# Substitutions in a minibinder against a DUF1236 domain-containing protein

The starting design was a helical minibinder of 82 residues, set against a DUF1236 domain-containing protein from Phyllobacteriaceae. All structures and outcomes described here were computed, and none was checked experimentally.

Target sequence: MRLGEEQRTEVRNIFREVHVEPERDINFSVDVGAHVPREVHLHRLPARIVEIVPDYRDDQYFVLPDGRIVIVDAGSLEVVAIIG

Starting binder: DEYAELARRFKSAEEVKRYVVRRYGVSEEEVEEIQGEYVVAAEIMGQPGAESPEAAFRALPVRFIRFVIRRARERLRARAAQ

Modelled complex:
Amino acid sequence: MRLGEEQRTEVRNIFREVHVEPERDINFSVDVGAHVPREVHLHRLPARIVEIVPDYRDDQYFVLPDGRIVIVDAGSLEVVAIIG
Amino acid sequence: DEYAELARRFKSAEEVKRYVVRRYGVSEEEVEEIQGEYVVAAEIMGQPGAESPEAAFRALPVRFIRFVIRRARERLRARAAQ
């Protein structure tokens, strides 16, 4: 049993329930460490996510057209994680 | 910024640990705990490099350094308030 595996599954389940519109015109490469242009609409993390991982409370996210969730460091505008 | 400069200086999570111990006066064990906290949160959120502090540092060095320093400062402030 790996540490964090249950919470990781719960995080994925929570994001399946969000109804945020995907960004439609992604014209940059979405990889961890990439800069996210200011034009991308970022959303605050669901409260349930912040309850599981309080350290991410200041990060934001957007949804790719394929349904993947992109977590963004709101201060640096860097991609830190891609879920899904 | 200051964390980007530190990221250029350091070659490993071990160097980050030694710097934080020396600069802020926290113990090696405290820094190891902080680096472990980063790794656990990274695993939950699907960040790359969640295998170890070293892998986490390589994946996102500026973010890793910022986290460790901020947590070390928080621990110092908590001690000063007692």

On the binder's third helix, Met45 lay among target Val11, Ile49, Val53, Tyr56 and Ile71, and Ile44 against Gly4, Gln7 and Val53. Ala41 touched target Tyr56, and Glu43 formed a salt bridge with target Arg2. In the binder's loops, Gln47 hydrogen-bonded to target Tyr56, while Pro48 and Leu60 met target Val32. The fifth helix faced the target's aspartates, pairing Arg63 with Asp59 and Asp73, Arg66 with Asp73, and Arg71 with Asp55.

Each mutant was made from the best binder up to that point, called the parent.

## Mutant 1

Once glutamine 47 was changed to glutamate, the binder was predicted to hold the target more loosely. Glu47 kept the hydrogen bond to target Tyr56 and the contact with Val80, so the contacts did not explain the decline. Placing a charge beside these largely nonpolar side chains may have been costly.

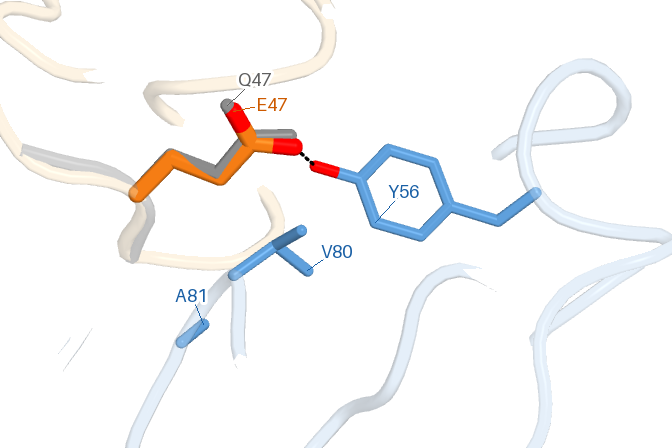
Glutamine 47 (gray) to glutamate (orange), with target Tyr56, Val80 and Ala81 (blue). Throughout, dashed lines are the polar contacts of just the one model drawn; the text goes by what most predictions agree on, which may be fewer bonds.

## Mutant 2

Changing aspartate 1 to serine and alanine 41 to leucine made the modelled binder stick more tightly. Position 1 had no stable target contact in either form, whereas Leu41 exchanged alanine's contact with target Tyr56 for Val53 and Asp55. Binder Val40 reached target Leu3, Glu43 met target Arg8, and Ile44 gained a backbone hydrogen bond to target Arg12, although Gln47 left target Val80. The larger leucine plausibly seated the helix better, but it was not tested alone. Both substitutions were carried forward.

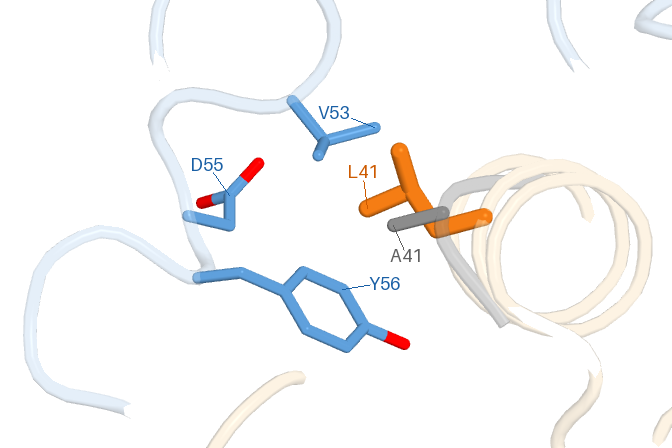
Alanine 41 to leucine, with target Val53, Asp55 and Tyr56.

## Mutant 3

With isoleucine 44 and glutamine 47 both changed to lysine, predicted association was strongly disfavored relative to the parent. The binder could not be placed reliably. Ile44 had covered target Gly4, Gln7 and Val53, and Gln47 had bonded to target Tyr56. Lysines probably suited this uncharged surface poorly, especially with target arginines nearby.

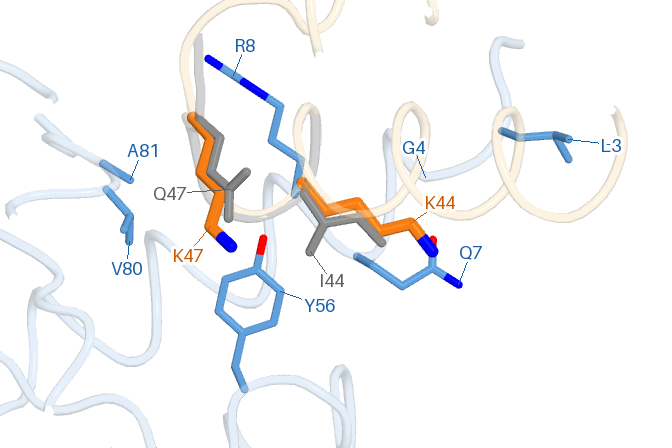
Isoleucine 44 and glutamine 47 to lysine, overlaid on the parent's pose, with target Leu3, Gly4, Gln7, Arg8, Tyr56, Val80 and Ala81.

## Mutant 4

The glutamate 43 to alanine mutant was expected to bind about as well as the parent. Glu43 had formed a salt bridge with target Arg8 in the parent, and alanine only grazed that residue. The charge pair apparently contributed little overall, as is common for salt bridges that compete with water. The parent was retained.

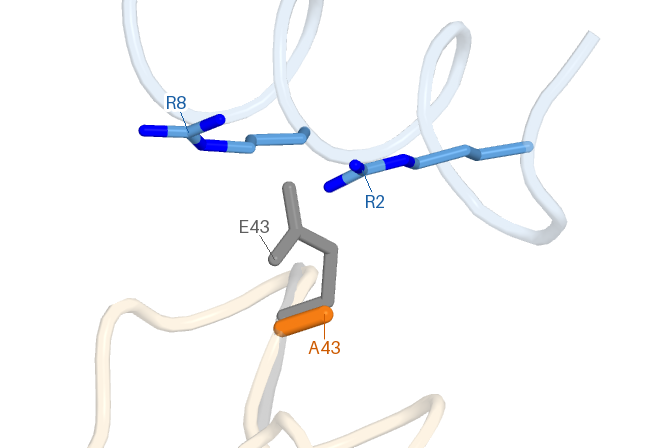
Glutamate 43 to alanine, with target Arg2 and Arg8.

## Mutant 5

Once glutamate 43 became glutamine and arginine 63 became lysine, computed binding was far looser, and no dependable arrangement emerged. Since position 43 had already tolerated losing its charge, suspicion fell on the loss of Arg63, whose broad guanidinium group had bridged target Asp59 and Asp73. The two effects were not separated, however.

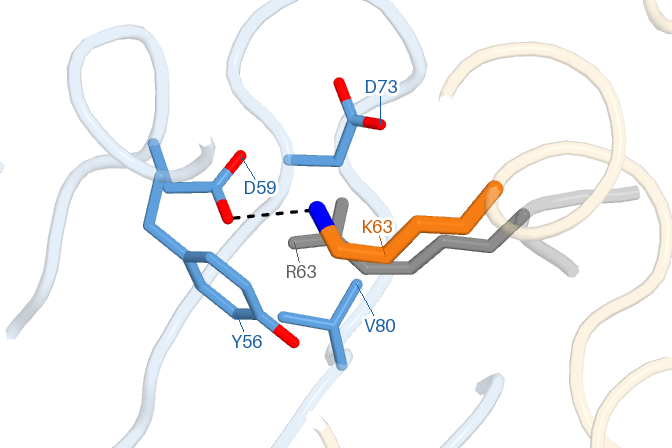
Arginine 63 to lysine, with target Tyr56, Asp59, Asp73 and Val80.

## Mutant 6

Changing methionine 45 to alanine and proline 48 to isoleucine made the binder stick much less tightly in the prediction, leaving its position uncertain. Alanine was presumably too short for the hydrophobic patch around target Val11, Ile49 and Val53. Removing the proline beside target Val32 may also have loosened the binder's loop.

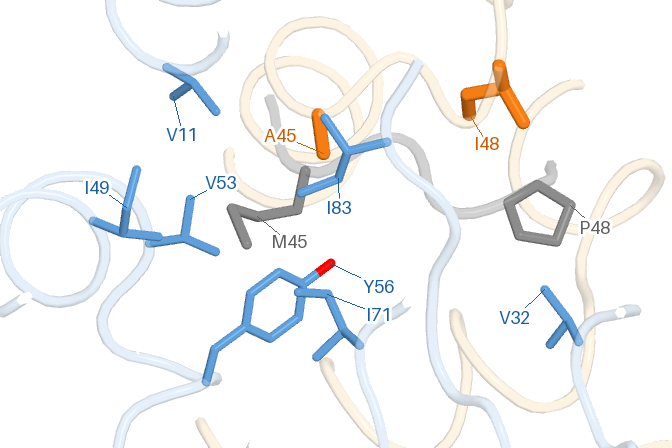
Methionine 45 to alanine and proline 48 to isoleucine, with target Val11, Val32, Ile49, Val53, Tyr56, Ile71 and Ile83.

## Mutant 7

For the binder with leucine 41 changed to glutamate, modelled association was disfavored relative to the parent. Glu41 still reached target Val53 and Asp55, but brought a negative charge close to that aspartate, making repulsion a likely cause. Binder Glu43 also lost its packing against target Arg8, and Ile44 its backbone bond to target Arg12.

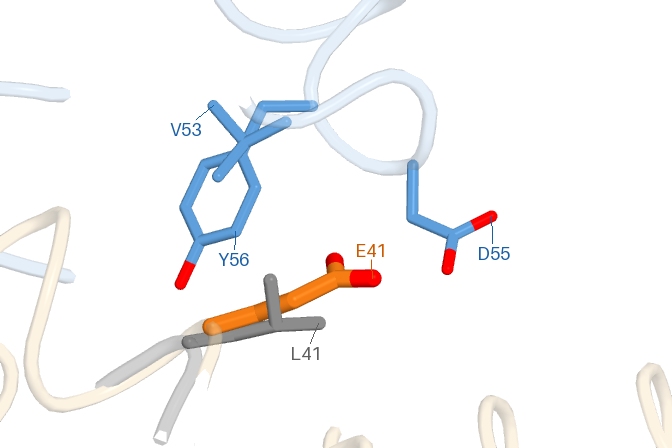
Leucine 41 to glutamate, with target Val53, Asp55 and Tyr56.

## Mutant 8

The mutant combining glutamine 47 to valine with phenylalanine 67 to methionine was expected to bind far less tightly. Met67 preserved phenylalanine's contact with target Asp55, but Val47 touched target Ala81 and gave up the Tyr56 hydrogen bond. The third helix also lost contacts with target Arg8, Val11 and Arg12. Valine, whose side chain cannot hydrogen-bond, seemed the likelier cause, though it was not isolated.

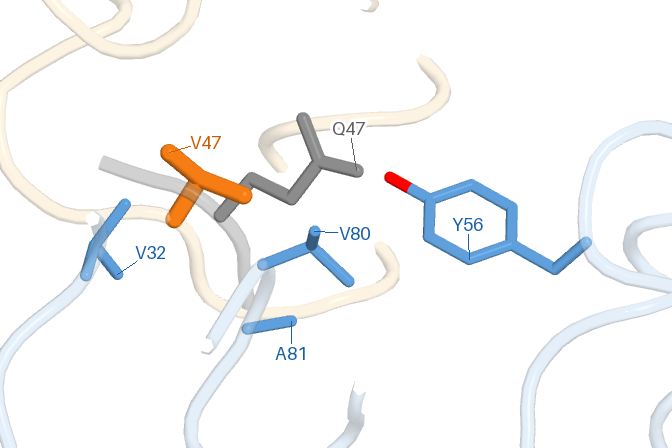
Glutamine 47 to valine, with target Val32, Tyr56, Val80 and Ala81.

## Mutant 9

After arginine 66 was changed to histidine, the binder was predicted to bind far more loosely, with no trustworthy placement. Histidine is shorter and mostly neutral, so it probably could not replace the salt bridge to target Asp73.

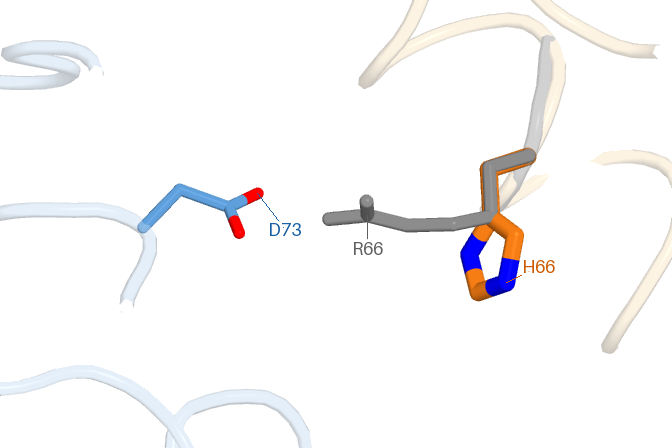
Arginine 66 to histidine, overlaid on the parent's pose, with target Asp73.

## Mutant 10

Changing arginine 63 to glutamate greatly weakened the computed binding. Glu63 stayed against target Val80 and hydrogen-bonded to Tyr56, but its position no longer bridged Asp59 and Asp73. The binder shifted, losing contacts with target Leu3 and Arg8. New interactions, including binder Arg66 with target Asp59, evidently did not offset placing an acid near acids.

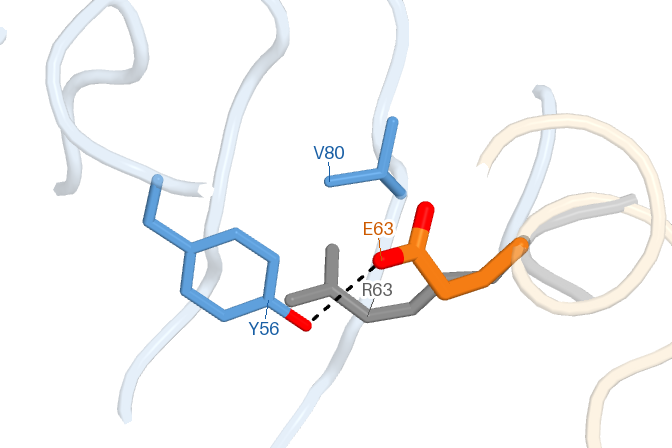
Arginine 63 to glutamate, with the parent overlaid on the new pose, beside target Tyr56 and Val80.

## Mutant 11

With leucine 41 changed to phenylalanine and arginine 63 to lysine, predicted association was less favorable than for the parent. Both residues kept their predecessors' contacts, salt bridges included, and added target Tyr56, so the contacts offered no clear explanation. The decline was milder than in mutant 5, suggesting that Lys63 alone did not account for that larger loss.

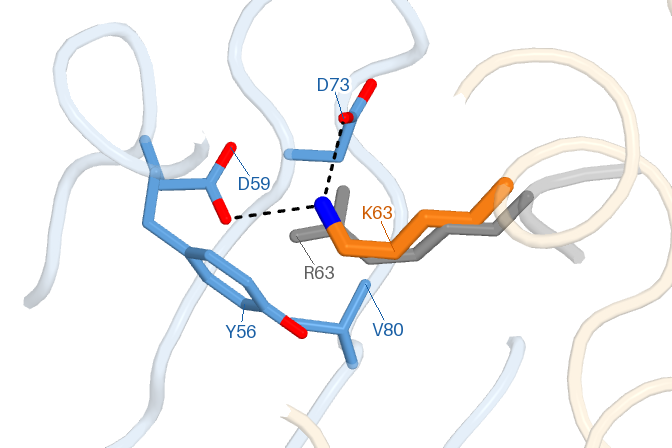
Arginine 63 to lysine, with target Tyr56, Asp59, Asp73 and Val80.

## Mutant 12

The arginine 63 to isoleucine mutant was expected to bind much less tightly, and its location on the target was unresolved. Isoleucine might have suited target Val80 but could not pair with Asp59 or Asp73. Together with the glutamate result, this suggested that positive charge was necessary here, although the lysine mutants showed it was no guarantee.

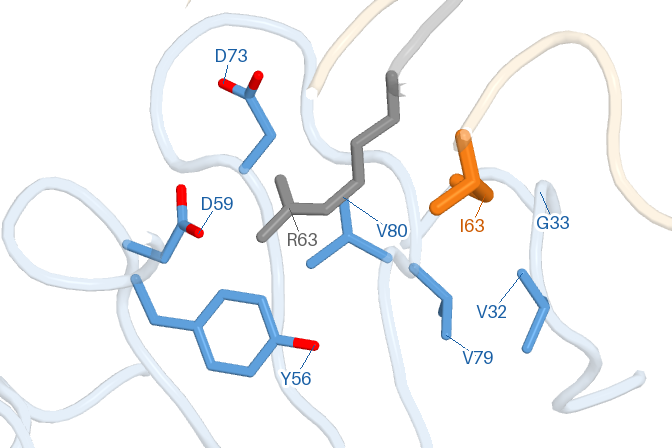
Arginine 63 to isoleucine, with target Val32, Gly33, Tyr56, Asp59, Asp73, Val79 and Val80.

## Mutant 13

Once glutamate 43 was changed to tyrosine, the binder was predicted to hold the target more tightly. Tyr43 gave up the salt bridge but spread across target Arg2, Gly4, Glu5 and Arg8, with a hydrogen bond to Glu5 and a backbone hydrogen bond to Arg8. Because alanine had made little difference, the gain probably came from this wider coverage rather than from removing the charge. This mutant became the parent.

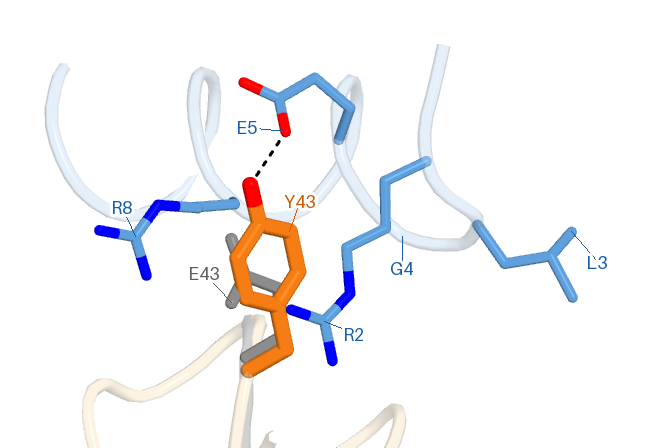
Glutamate 43 to tyrosine, with target Arg2, Leu3, Gly4, Glu5 and Arg8.

## Mutant 14

Changing glutamate 51 to isoleucine and leucine 60 to valine made the modelled binder stick far less tightly, without a well-defined complex. Glu51 had only brushed target Arg2, whereas Leu60 had rested on target Val32 and Val80. The shorter valine may have fallen out of reach, though either substitution could have disturbed the binder's loops.

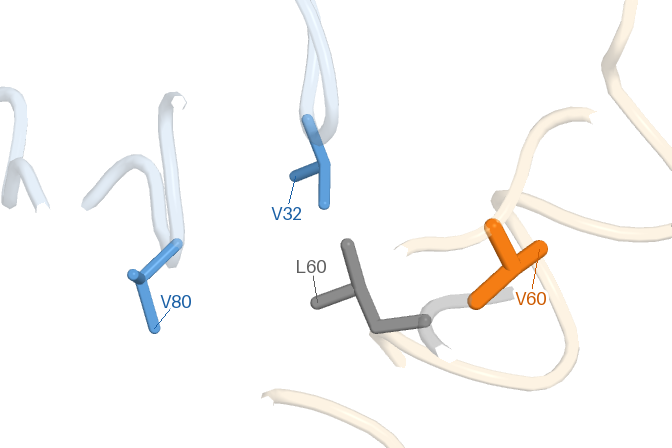
Leucine 60 to valine, with target Val32 and Val80.

## Mutant 15

For the binder with proline 48 changed to tyrosine, computed association was strongly disfavored. The binder moved, and Tyr48 left target Val32 for a marginal contact with Arg8. Binder Ile44, Met45 and Gln47 lost interactions with target Arg12, Val11 and Tyr56, respectively. The compact, rigid proline appeared to help position its neighbors.

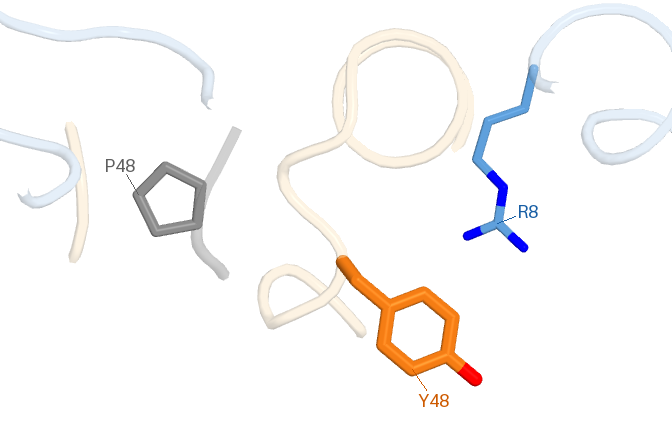
Proline 48 to tyrosine, with the parent overlaid on the new pose, beside target Arg8.

## Mutant 16

The mutant combining glycine 46 to glutamate with glutamine 47 to arginine was expected to bind less tightly. Where glycine had made only faint contacts, Glu46 met target Arg8 and Ile83 and formed a salt bridge with Arg12. Arg47 kept the bond to target Tyr56 and paired with Asp59. However, binder Ile44 lost its backbone bond to target Arg12, suggesting that the larger side chains came at the expense of backbone fit.

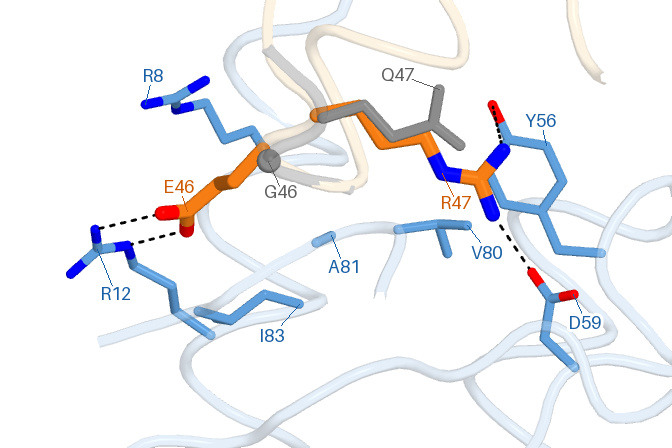
Glycine 46 to glutamate and glutamine 47 to arginine, with target Arg8, Arg12, Tyr56, Asp59, Val80, Ala81 and Ile83.

## Mutant 17

After proline 48 was changed to lysine, predicted binding was far looser, and the binder found no convincing seat. A flexible, charged residue was probably a poor partner for target Val32 and, like tyrosine, lacked proline's restraint on the backbone.

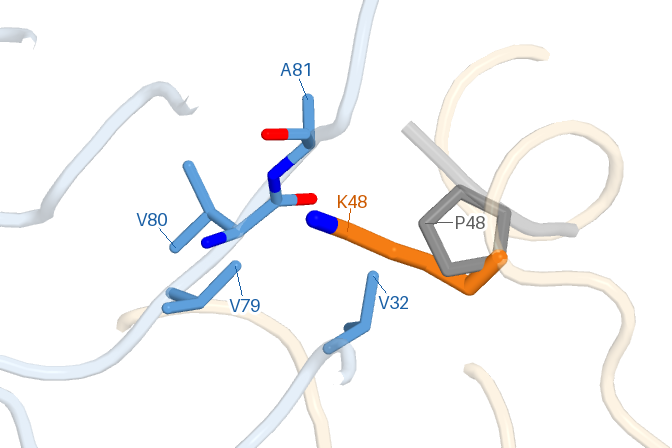
Proline 48 to lysine, overlaid on the parent's pose, with target Val32, Val79, Val80 and Ala81.

## The final design and the target's preferences

The best design was mutant 13, carrying aspartate 1 to serine, alanine 41 to leucine and glutamate 43 to tyrosine. Its interface was modelled with confidence, and its predicted binding was far better than that of the starting design.

Final binder: SEYAELARRFKSAEEVKRYVVRRYGVSEEEVEEIQGEYVVLAYIMGQPGAESPEAAFRALPVRFIRFVIRRARERLRARAAQ

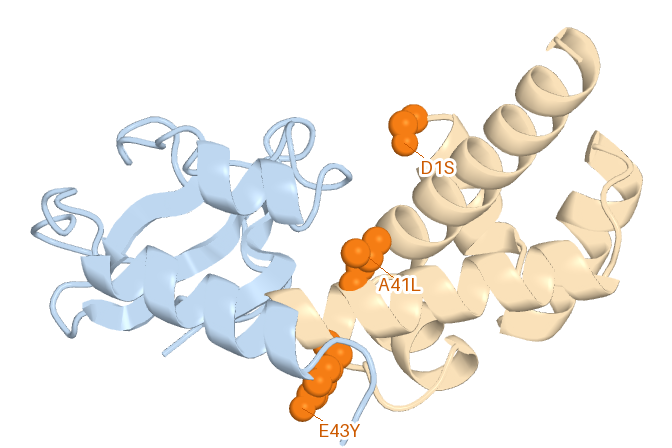
The final complex, with the target pale blue, the binder pale orange and side chains that differ from the start as orange spheres.

The predictions favored a binder that covered the target's hydrophobic patch and met its aspartates with arginines. Single substitutions gave the clearest support for Arg63 and Arg66 facing the target's acidic surface, Pro48 against target Val32, and a large, hydrogen-bonding Tyr43 along the target's N-terminal segment. They also favored leucine at 41 and glutamine at 47 over glutamate. Support for hydrophobic Ile44, Met45 and Leu60, and for a small Gly46, came only from contacts and paired substitutions.

The predictions argued against acids near the target's aspartates, removal of positive charge at binder positions 63 or 66, and replacement of Pro48. Added salt bridges did not ensure a gain, and the favored designs extended the third helix's contacts while preserving the adjoining loop and both arginines.